Client: The target is a CdiI immunity protein domain-containing protein from Bacillus.

Target sequence: MYDNYDILEELCDFLDGTFHQDMGSPKQALEDFIAESSKECLVFTIKFCEEFLNSEISDQKKESFIKSNSEIYFPALGLTPIQWLKRVITQIKEAI

Starting minibinder: EFTKEEQFRYHVERLYRIFKKDVLKDVRLAKENGISLSQLEKNIQKDYKRFVYDVLYYYKKYFQ

Predicted starting complex, target first:
Amino acid sequence: MYDNYDILEELCDFLDGTFHQDMGSPKQALEDFIAESSKECLVFTIKFCEEFLNSEISDQKKESFIKSNSEIYFPALGLTPIQWLKRVITQIKEAI
Amino acid sequence: EFTKEEQFRYHVERLYRIFKKDVLKDVRLAKENGISLSQLEKNIQKDYKRFVYDVLYYYKKYFQ
Repeated sequence: MYDNYDILEELCDFLDGTFHQDMGSPKQALEDFIAESSKECLVFTIKFCEEFLNSEISDQKKESFIKSNSEIYFPALGLTPIQWLKRVITQIKEAI
Repeated sequence: EFTKEEQFRYHVERLYRIFKKDVLKDVRLAKENGISLSQLEKNIQKDYKRFVYDVLYYYKKYFQ
């Protein structure tokens, strides 16, 4: 059983707390998050990220939300924000 | 399914990452804007106070 939580609030905190203006790079920030987080945190992060991606929010709004809450320049990565978040989920899953 | 202890740990970890980010931001802004050491200390103390308040909120939620 899960406590009540707001998917957008949790995703915002994850993005803002991890991929912020003072991060080293997006790659390093994600590696640090994975290394520093308990298994419970990794599992819950996967859960709310997948719920966000599977929600009825339009793709345009999903991409705007990811962009506005992270300090990532997605053209330099060659990925859309949604594509990037899917890779984040895959990388977290591989660490479990 | 996560225990109350595991859920509490998640929130502490999440809040600590936000606190760390806020401190790094305070440091960057102090360098950019010439903020005195005394004022930087006050800004960091404010970030920490918020972290403490938020941790106590979740302690009460799960254990009281």

Consultant: Every structure and outcome here comes from comparing computed predictions, and none is measured.

Client: The first step is Y10I/R14N/K25R. Binder Y10 hydrogen-bonds to target E10 and rests on C41 and F44, R14 forms salt bridges with target E10 and D13, and K25 grazes target D22. Does this damage the interface?

Consultant: No, predicted binding holds. I10 lies against target E40, C41 and F44, N14 loses both salt bridges, and R25 stays peripheral. New packing elsewhere, including binder F2 on target F44, may offset the losses. The starting design remains the template, the best so far on which each step builds.

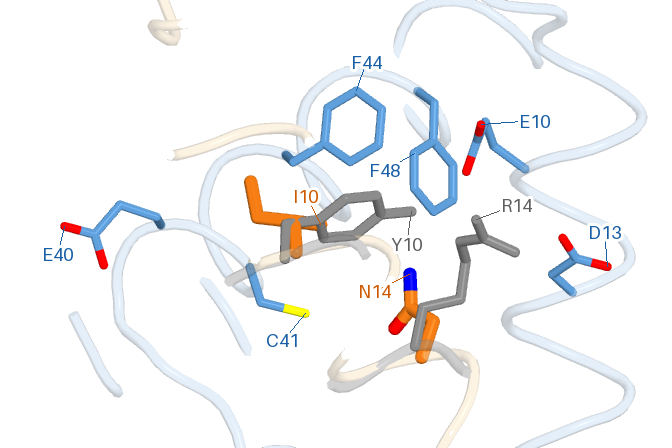
Y10I and R14N near target E10, D13, C41 and F44, with old side chains gray, new ones orange and target residues blue. Only one of the repeated predictions is pictured each time, with dashes for its possible hydrogen bonds; the text counts only contacts that most of the models share.

Client: Does R14H alone, replacing that partner of target E10 and D13, improve affinity?

Consultant: No, predicted affinity drops sharply. H14 hydrogen-bonds to the backbone of target D13, the salt bridges disappear, and the binder shifts. The previous step lost those bridges without harm, so the histidine's fit or a lack of compensating substitutions may be responsible.

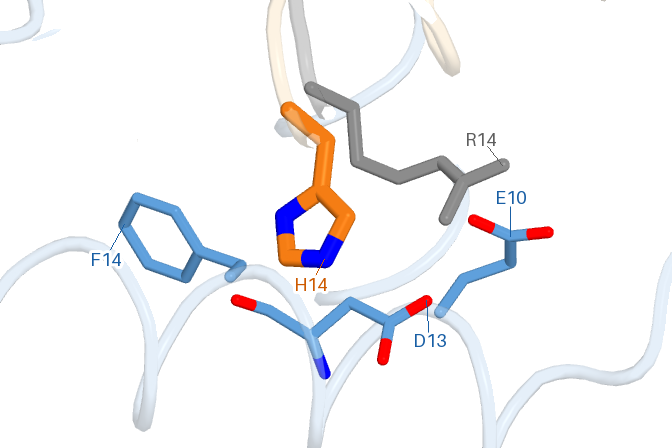
R14H beside target E10, D13 and F14.

Client: Summarise the effect of E1F/L24R. Binder E1 brushes target M1, and L24 leans on target D22.

Consultant: Greatly reduced binding is predicted. F1 remains marginal, while R24 keeps the contact with target D22 and adds a hydrogen bond to its backbone. These contacts do not explain the loss.

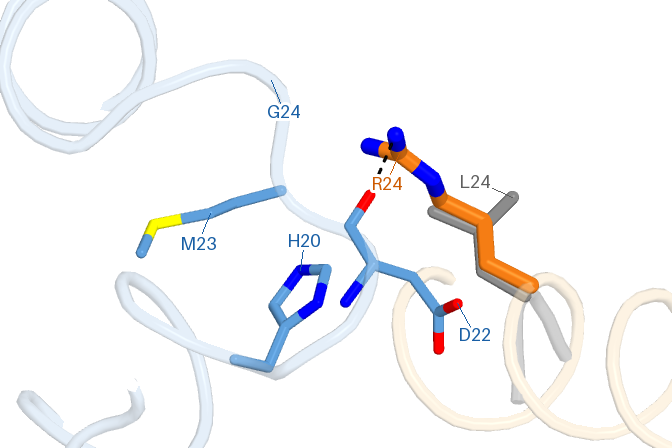
L24R near target H20, D22 and M23.

Client: Does R9Q/L24F harm the interface? On the binder's first helix, R9 pairs with target E40, and L24 touches target D22.

Consultant: Yes, binding is expected to suffer badly, and the binder cannot be placed reliably. Removing a positive charge that faces an acidic surface may contribute, but the two substitutions cannot be separated.

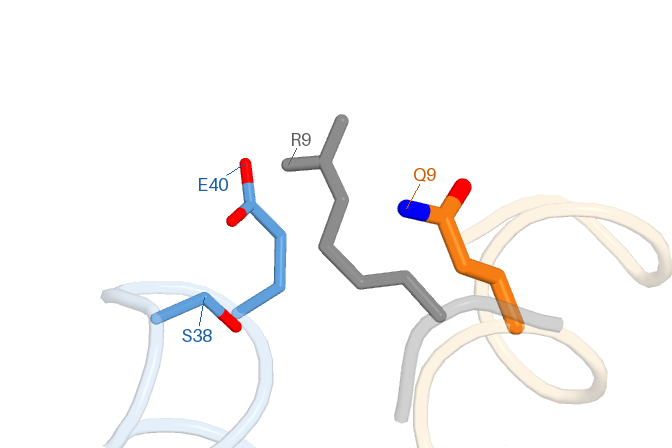
R9Q beside target S38 and E40.

Client: Does Q7N/Y10F raise affinity? Binder Q7 skims target M1 and D3, and Y10 has its hydrogen bond to target E10.

Consultant: No, modelled affinity falls steeply. N7 meets target M1 and hydrogen-bonds to the backbone of target Y2. F10 keeps target C41 and F44 but lacks the hydroxyl that bonded to E10. Which substitution causes the drop is unclear.

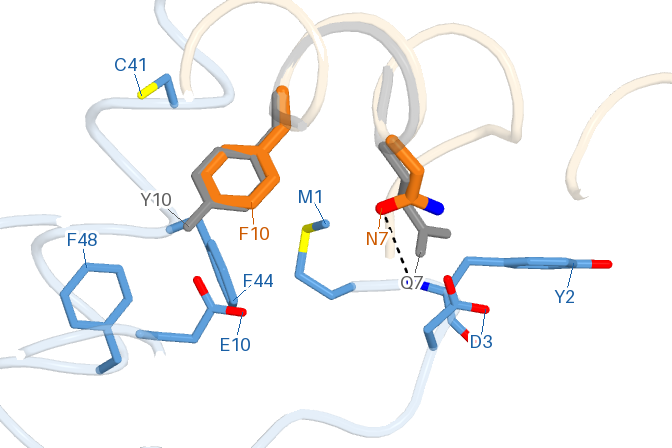
Q7N and Y10F among target M1, Y2, E10, C41 and F44.

Client: Sum up Y62R, on the binder's second helix, where the tyrosine only just reaches target D3.

Consultant: Reduced binding is predicted. R62 finds no lasting partner, so on this template it seems to give up a small contact for nothing.

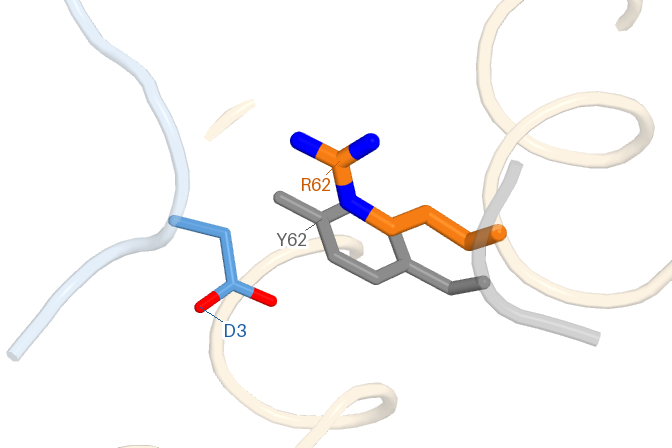
Y62R near target D3.

Client: Binder E13 hydrogen-bonds to target S38, including its backbone. Does E13N damage the interface?

Consultant: Yes, predicted binding suffers greatly. N13 hardly reaches target E36, S37 and S38, and binder Y10, R14 and K21 each lose some packing. Asparagine is probably too short to keep hydrogen bonds that help seat this helix.

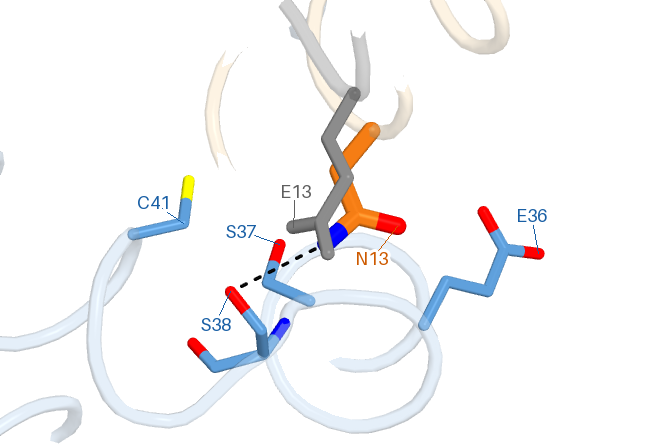
E13N beside target E36, S37 and S38.

Client: Does E6R/R14N/K21N improve affinity? Binder E6 sits close to the like-charged target E40, R14 pairs with target E10 and D13, and K21 pairs with target D16 while touching H20.

Consultant: No, computed affinity drops heavily, and no dependable bound arrangement emerges. Any relief of repulsion at position 6 is perhaps outweighed by removing two positive charges from the target's acidic stretch.

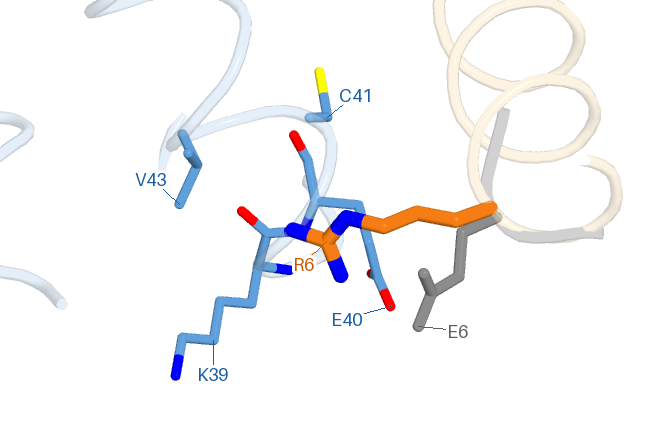
E6R laid onto the template's pose, near target K39, E40 and V43.

Client: Summarise the consequence of Q7F, replacing the glutamine that skims target M1 and D3.

Consultant: Enhanced binding is predicted. F7 settles against target Y2, D3 and F44. Binder F2 moves from target Y2 to F44, and binder Y10 gains target F48. The ring probably extends a nonpolar cluster that glutamine could not fill. This becomes the template.

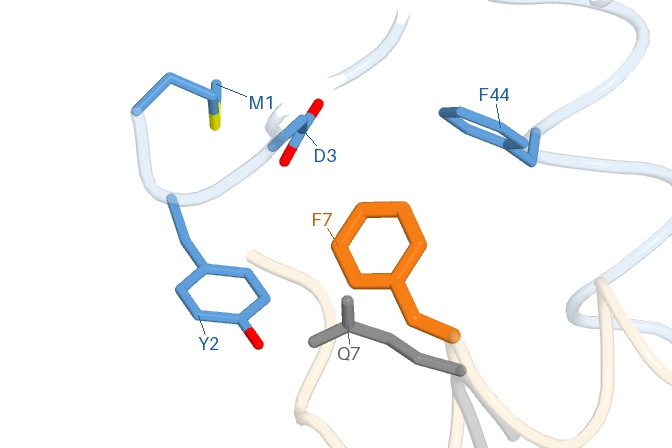
Q7F among target M1, Y2, D3 and F44.

Client: Does F2D/R17M/R28L hurt the interface? Binder F2 covers target V43 and F44, and R17 rests on target F33. R28 hydrogen-bonds to target Q21 and forms a salt bridge with target D22.

Consultant: Yes, binding is predicted to suffer severely, and the binder's position becomes uncertain. Putting a carboxylate on a nonpolar patch and removing two arginines from an acidic interface are both plausible causes.

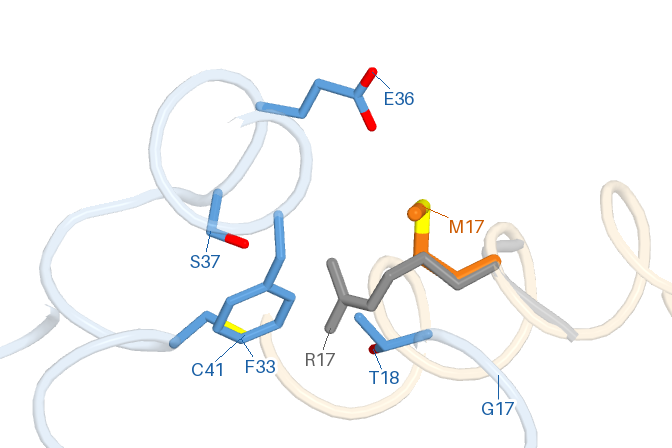
R17M overlaid on the template's pose, near target F33, E36 and S37.

Client: Does Y10F/H11K/Y62R increase affinity? Binder Y10 bonds to target E10 and contacts C41, F44 and F48. H11 grazes target E10, and Y62 now lies against target Y2.

Consultant: Yes, predicted affinity improves. K11 forms salt bridges with target E9, E10 and D13, F10 sits on target E40, C41 and F44, and R62 hydrogen-bonds to the backbone of target N4. Binder F7 shifts to target N4 and Y5.

Lysine suits that acidic cluster, but it is not tested alone. The other two substitutions appeared in earlier losses, so their value may depend on their neighbours. All three join the template.

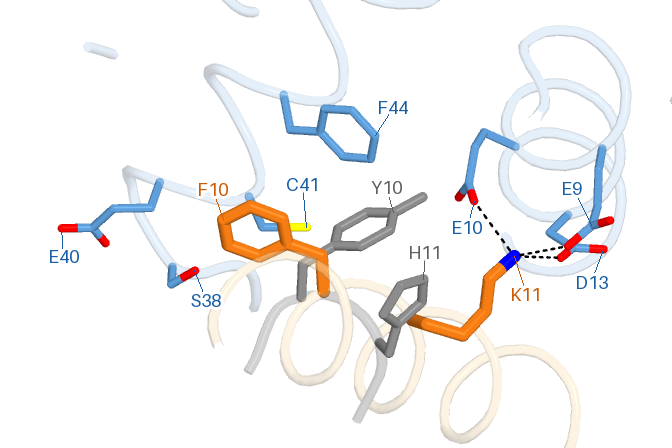
Y10F and H11K facing target E9, E10, D13, C41 and F44.

Client: Sum up R17Y/I18H. Binder R17 rests on target F33 and pairs with E36, while I18 touches target D13.

Consultant: Much weaker binding is expected. Y17 hydrogen-bonds to target E36 and the F33 backbone, and H18 to the target D13 backbone. However, the salt bridge at position 17 goes, as do those from binder K11 to target E9 and binder R14 to target E10. The added contacts apparently cannot replace that charge pairing.

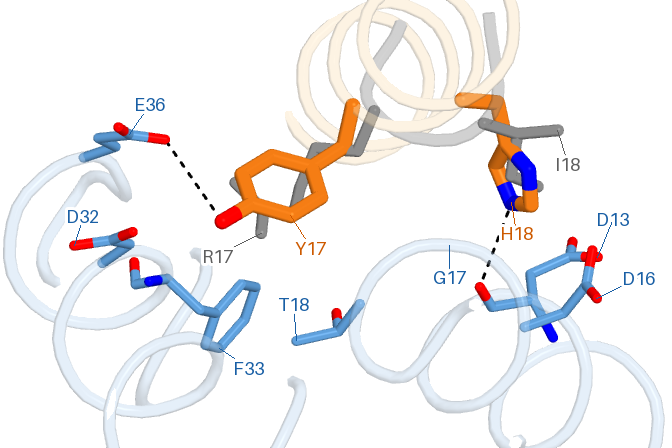
R17Y and I18H near target D13, G17, F33 and E36.

Client: Does K20R/L29I damage the interface? Binder K20 forms a salt bridge with target E36, and L29 has no consistent target contact.

Consultant: No, predicted binding benefits. R20 keeps the bridge, and I29 still has no partner. Arginine may meet the carboxylate with better geometry, though the contacts do not explain the gain. Both substitutions enter the template.

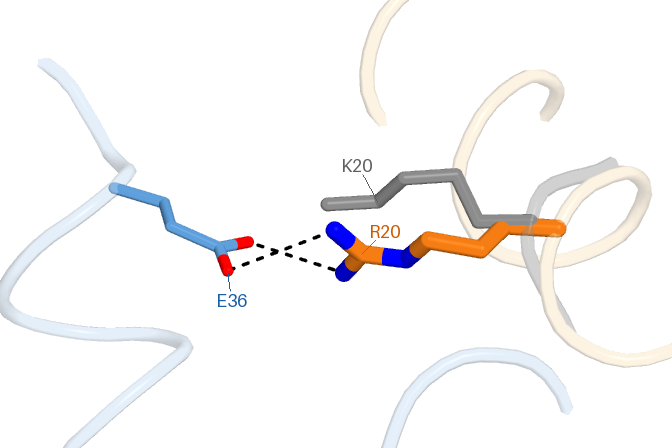
K20R beside target E36.

Client: Does R20L/R28E improve affinity? Binder R20 holds target E36, and R28 holds target Q21 and D22.

Consultant: No, modelled affinity plunges. L20 loses contact, and E28 puts a negative charge beside target D22. Losing both salt bridges and adding repulsion is the likely cause.

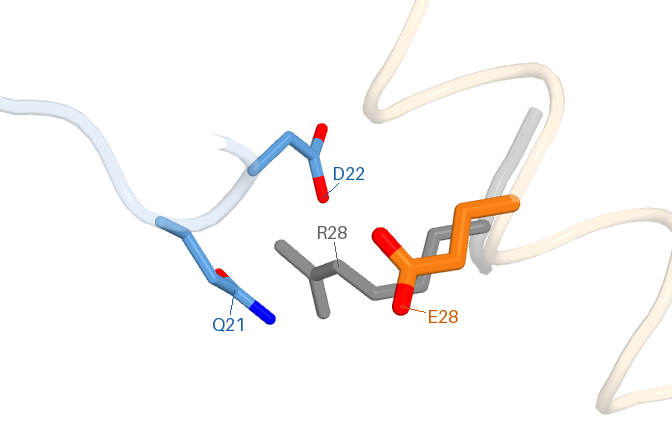
R28E next to target Q21 and D22.

Client: Summarise R9S/F10L/R20H. Binder R9 now hydrogen-bonds to target S38, F10 sits on target E40, C41 and F44, and R20 pairs with target E36.

Consultant: Reduced binding is predicted. L10 keeps the same neighbours, but S9 and H20 no longer engage the target, probably for want of reach and charge. Binder E13 regains hydrogen bonds to target S38 without making up the difference.

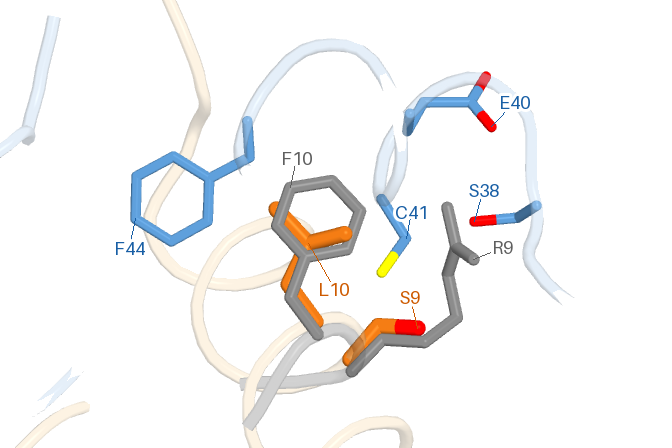
R9S and F10L near target S38, E40, C41 and F44.

Client: On the binder's second helix, Y58 lies against target E9 and hydrogen-bonds to it. Does Y58I harm the interface?

Consultant: Yes, computed binding suffers greatly. I58 makes no lasting contact, and binder F7 loses target N4. Tyrosine's length and hydroxyl probably let this helix reach the acid, and isoleucine offers neither.

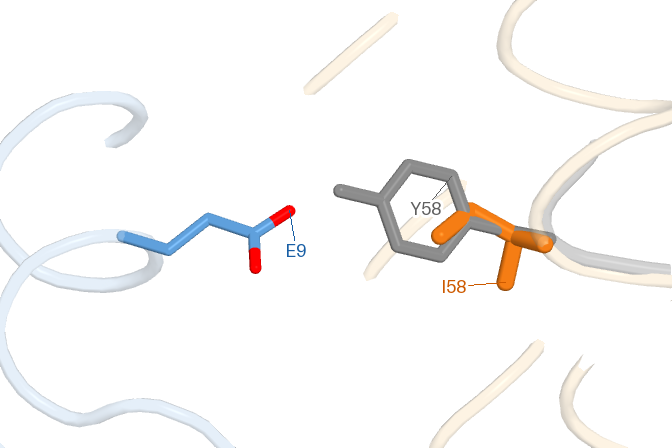
Y58I near target E9.

Client: Does K21F raise affinity? The binder's lysine forms a salt bridge with target D16 and touches target H20.

Consultant: No, predicted affinity falls sharply. F21 spreads over target G17, T18, H20, D22 and M23, but the bridge is gone, and binder L24 and R28 lose some packing. Charge seems to matter more here than a broad contact, and the ring may also displace its neighbours.

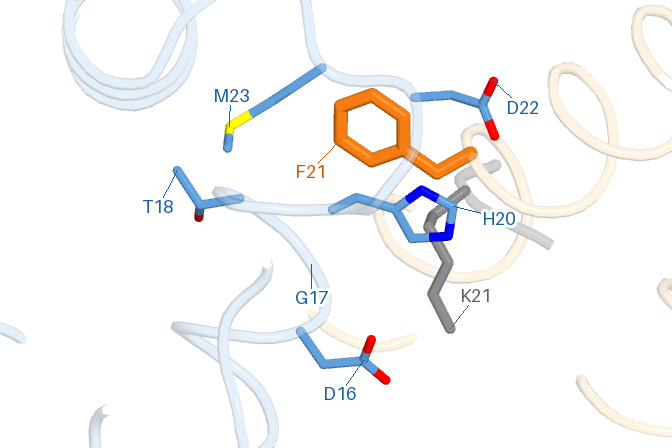
K21F among target D16, G17, H20, D22 and M23.

Client: Give the consequence of F7V/R28E. Binder F7 contacts target N4, Y5 and F44, and R28 bonds with target Q21 and D22.

Consultant: Strongly reduced binding is expected. V7 keeps target Y5 and F44 but loses N4, E28 disengages, and binder R14 loses its bridge to target E10. Both ends of the helix probably grip less well, though neither substitution is isolated.

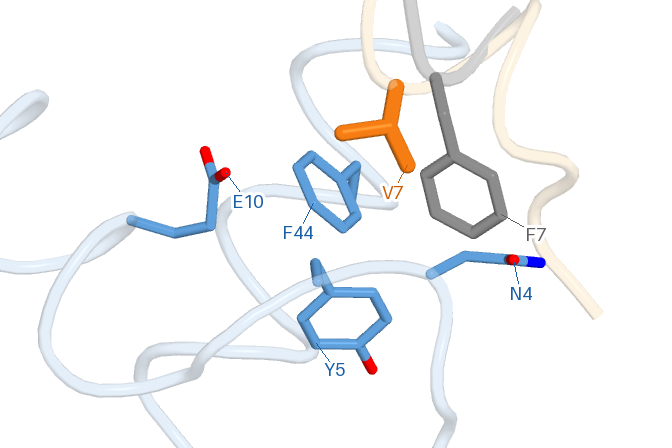
F7V beside target N4, Y5 and F44.

Client: Does F2L/R9Q/R20L damage the interface? Binder F2, in the opening loop, covers target E40, V43 and F44. R9 bonds to target S38, and R20 to target E36.

Consultant: Yes, predicted binding suffers badly. L2 keeps target F44 and makes a backbone hydrogen bond with target Y2, but leaves E40 and V43. Q9 and L20 have no stable partners. The combined losses probably outweigh the new bond, and the template stands.

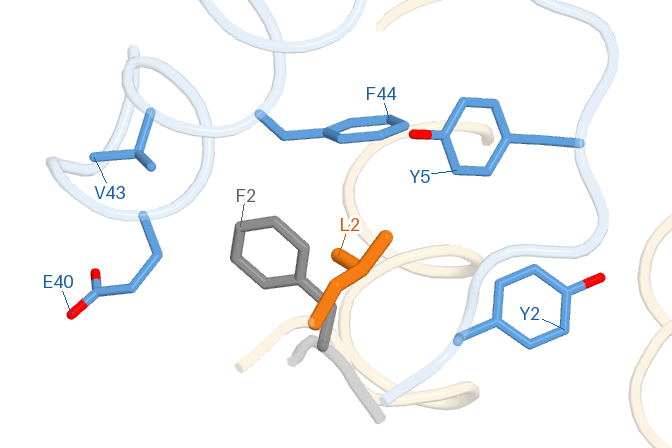
F2L near target Y2, E40, V43 and F44.

Client: Which design is best overall?

Consultant: The template carrying Q7F/Y10F/H11K/K20R/L29I/Y62R. It is predicted to bind far better than the starting design, and its interface is modelled with confidence.

Final sequence: EFTKEEFFRFKVERLYRIFRKDVLKDVRIAKENGISLSQLEKNIQKDYKRFVYDVLYYYKKRFQ

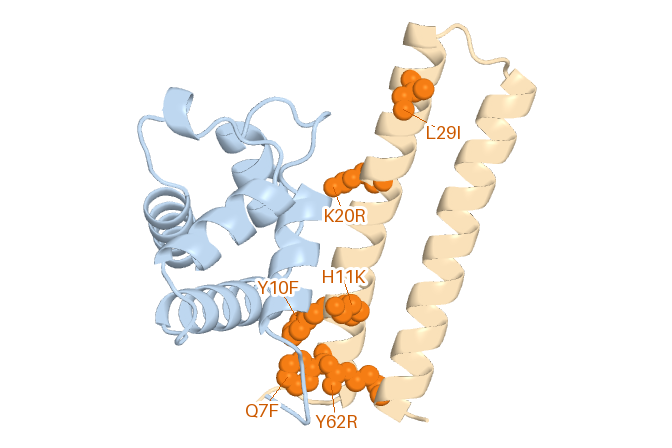
The whole final complex, with the target pale blue, the binder pale orange and side chains that differ from the start as orange spheres.

Client: What does this target want from a binder?

Consultant: The predictions favor a nonpolar cluster followed by a long, positively charged helical face. Binder F2, F7 and F10 gather around target F44, with the clearest evidence for an aromatic ring at position 7. Along the helix, binder K11 and R14 meet the acidic cluster of target E9, E10 and D13. Binder R17 and R20 pair with target E36, K21 with target D16, and R28 with target D22.

Long polar side chains supply hydrogen bonds: binder R9 to target S38, Y58 to target E9, and R62 to the target N4 backbone. Binder I18 and L24 add packing against target D13 and D22.

The predictions disfavor shortening binder E13 to asparagine, histidine at 14, phenylalanine at 21 and isoleucine at 58. Variants that remove the positive charge at 9, 17, 20 or 28 also fare worse, though always alongside other substitutions. Above all, they favor keeping charge pairs over trading them for bulkier side chains that simply touch more of the target.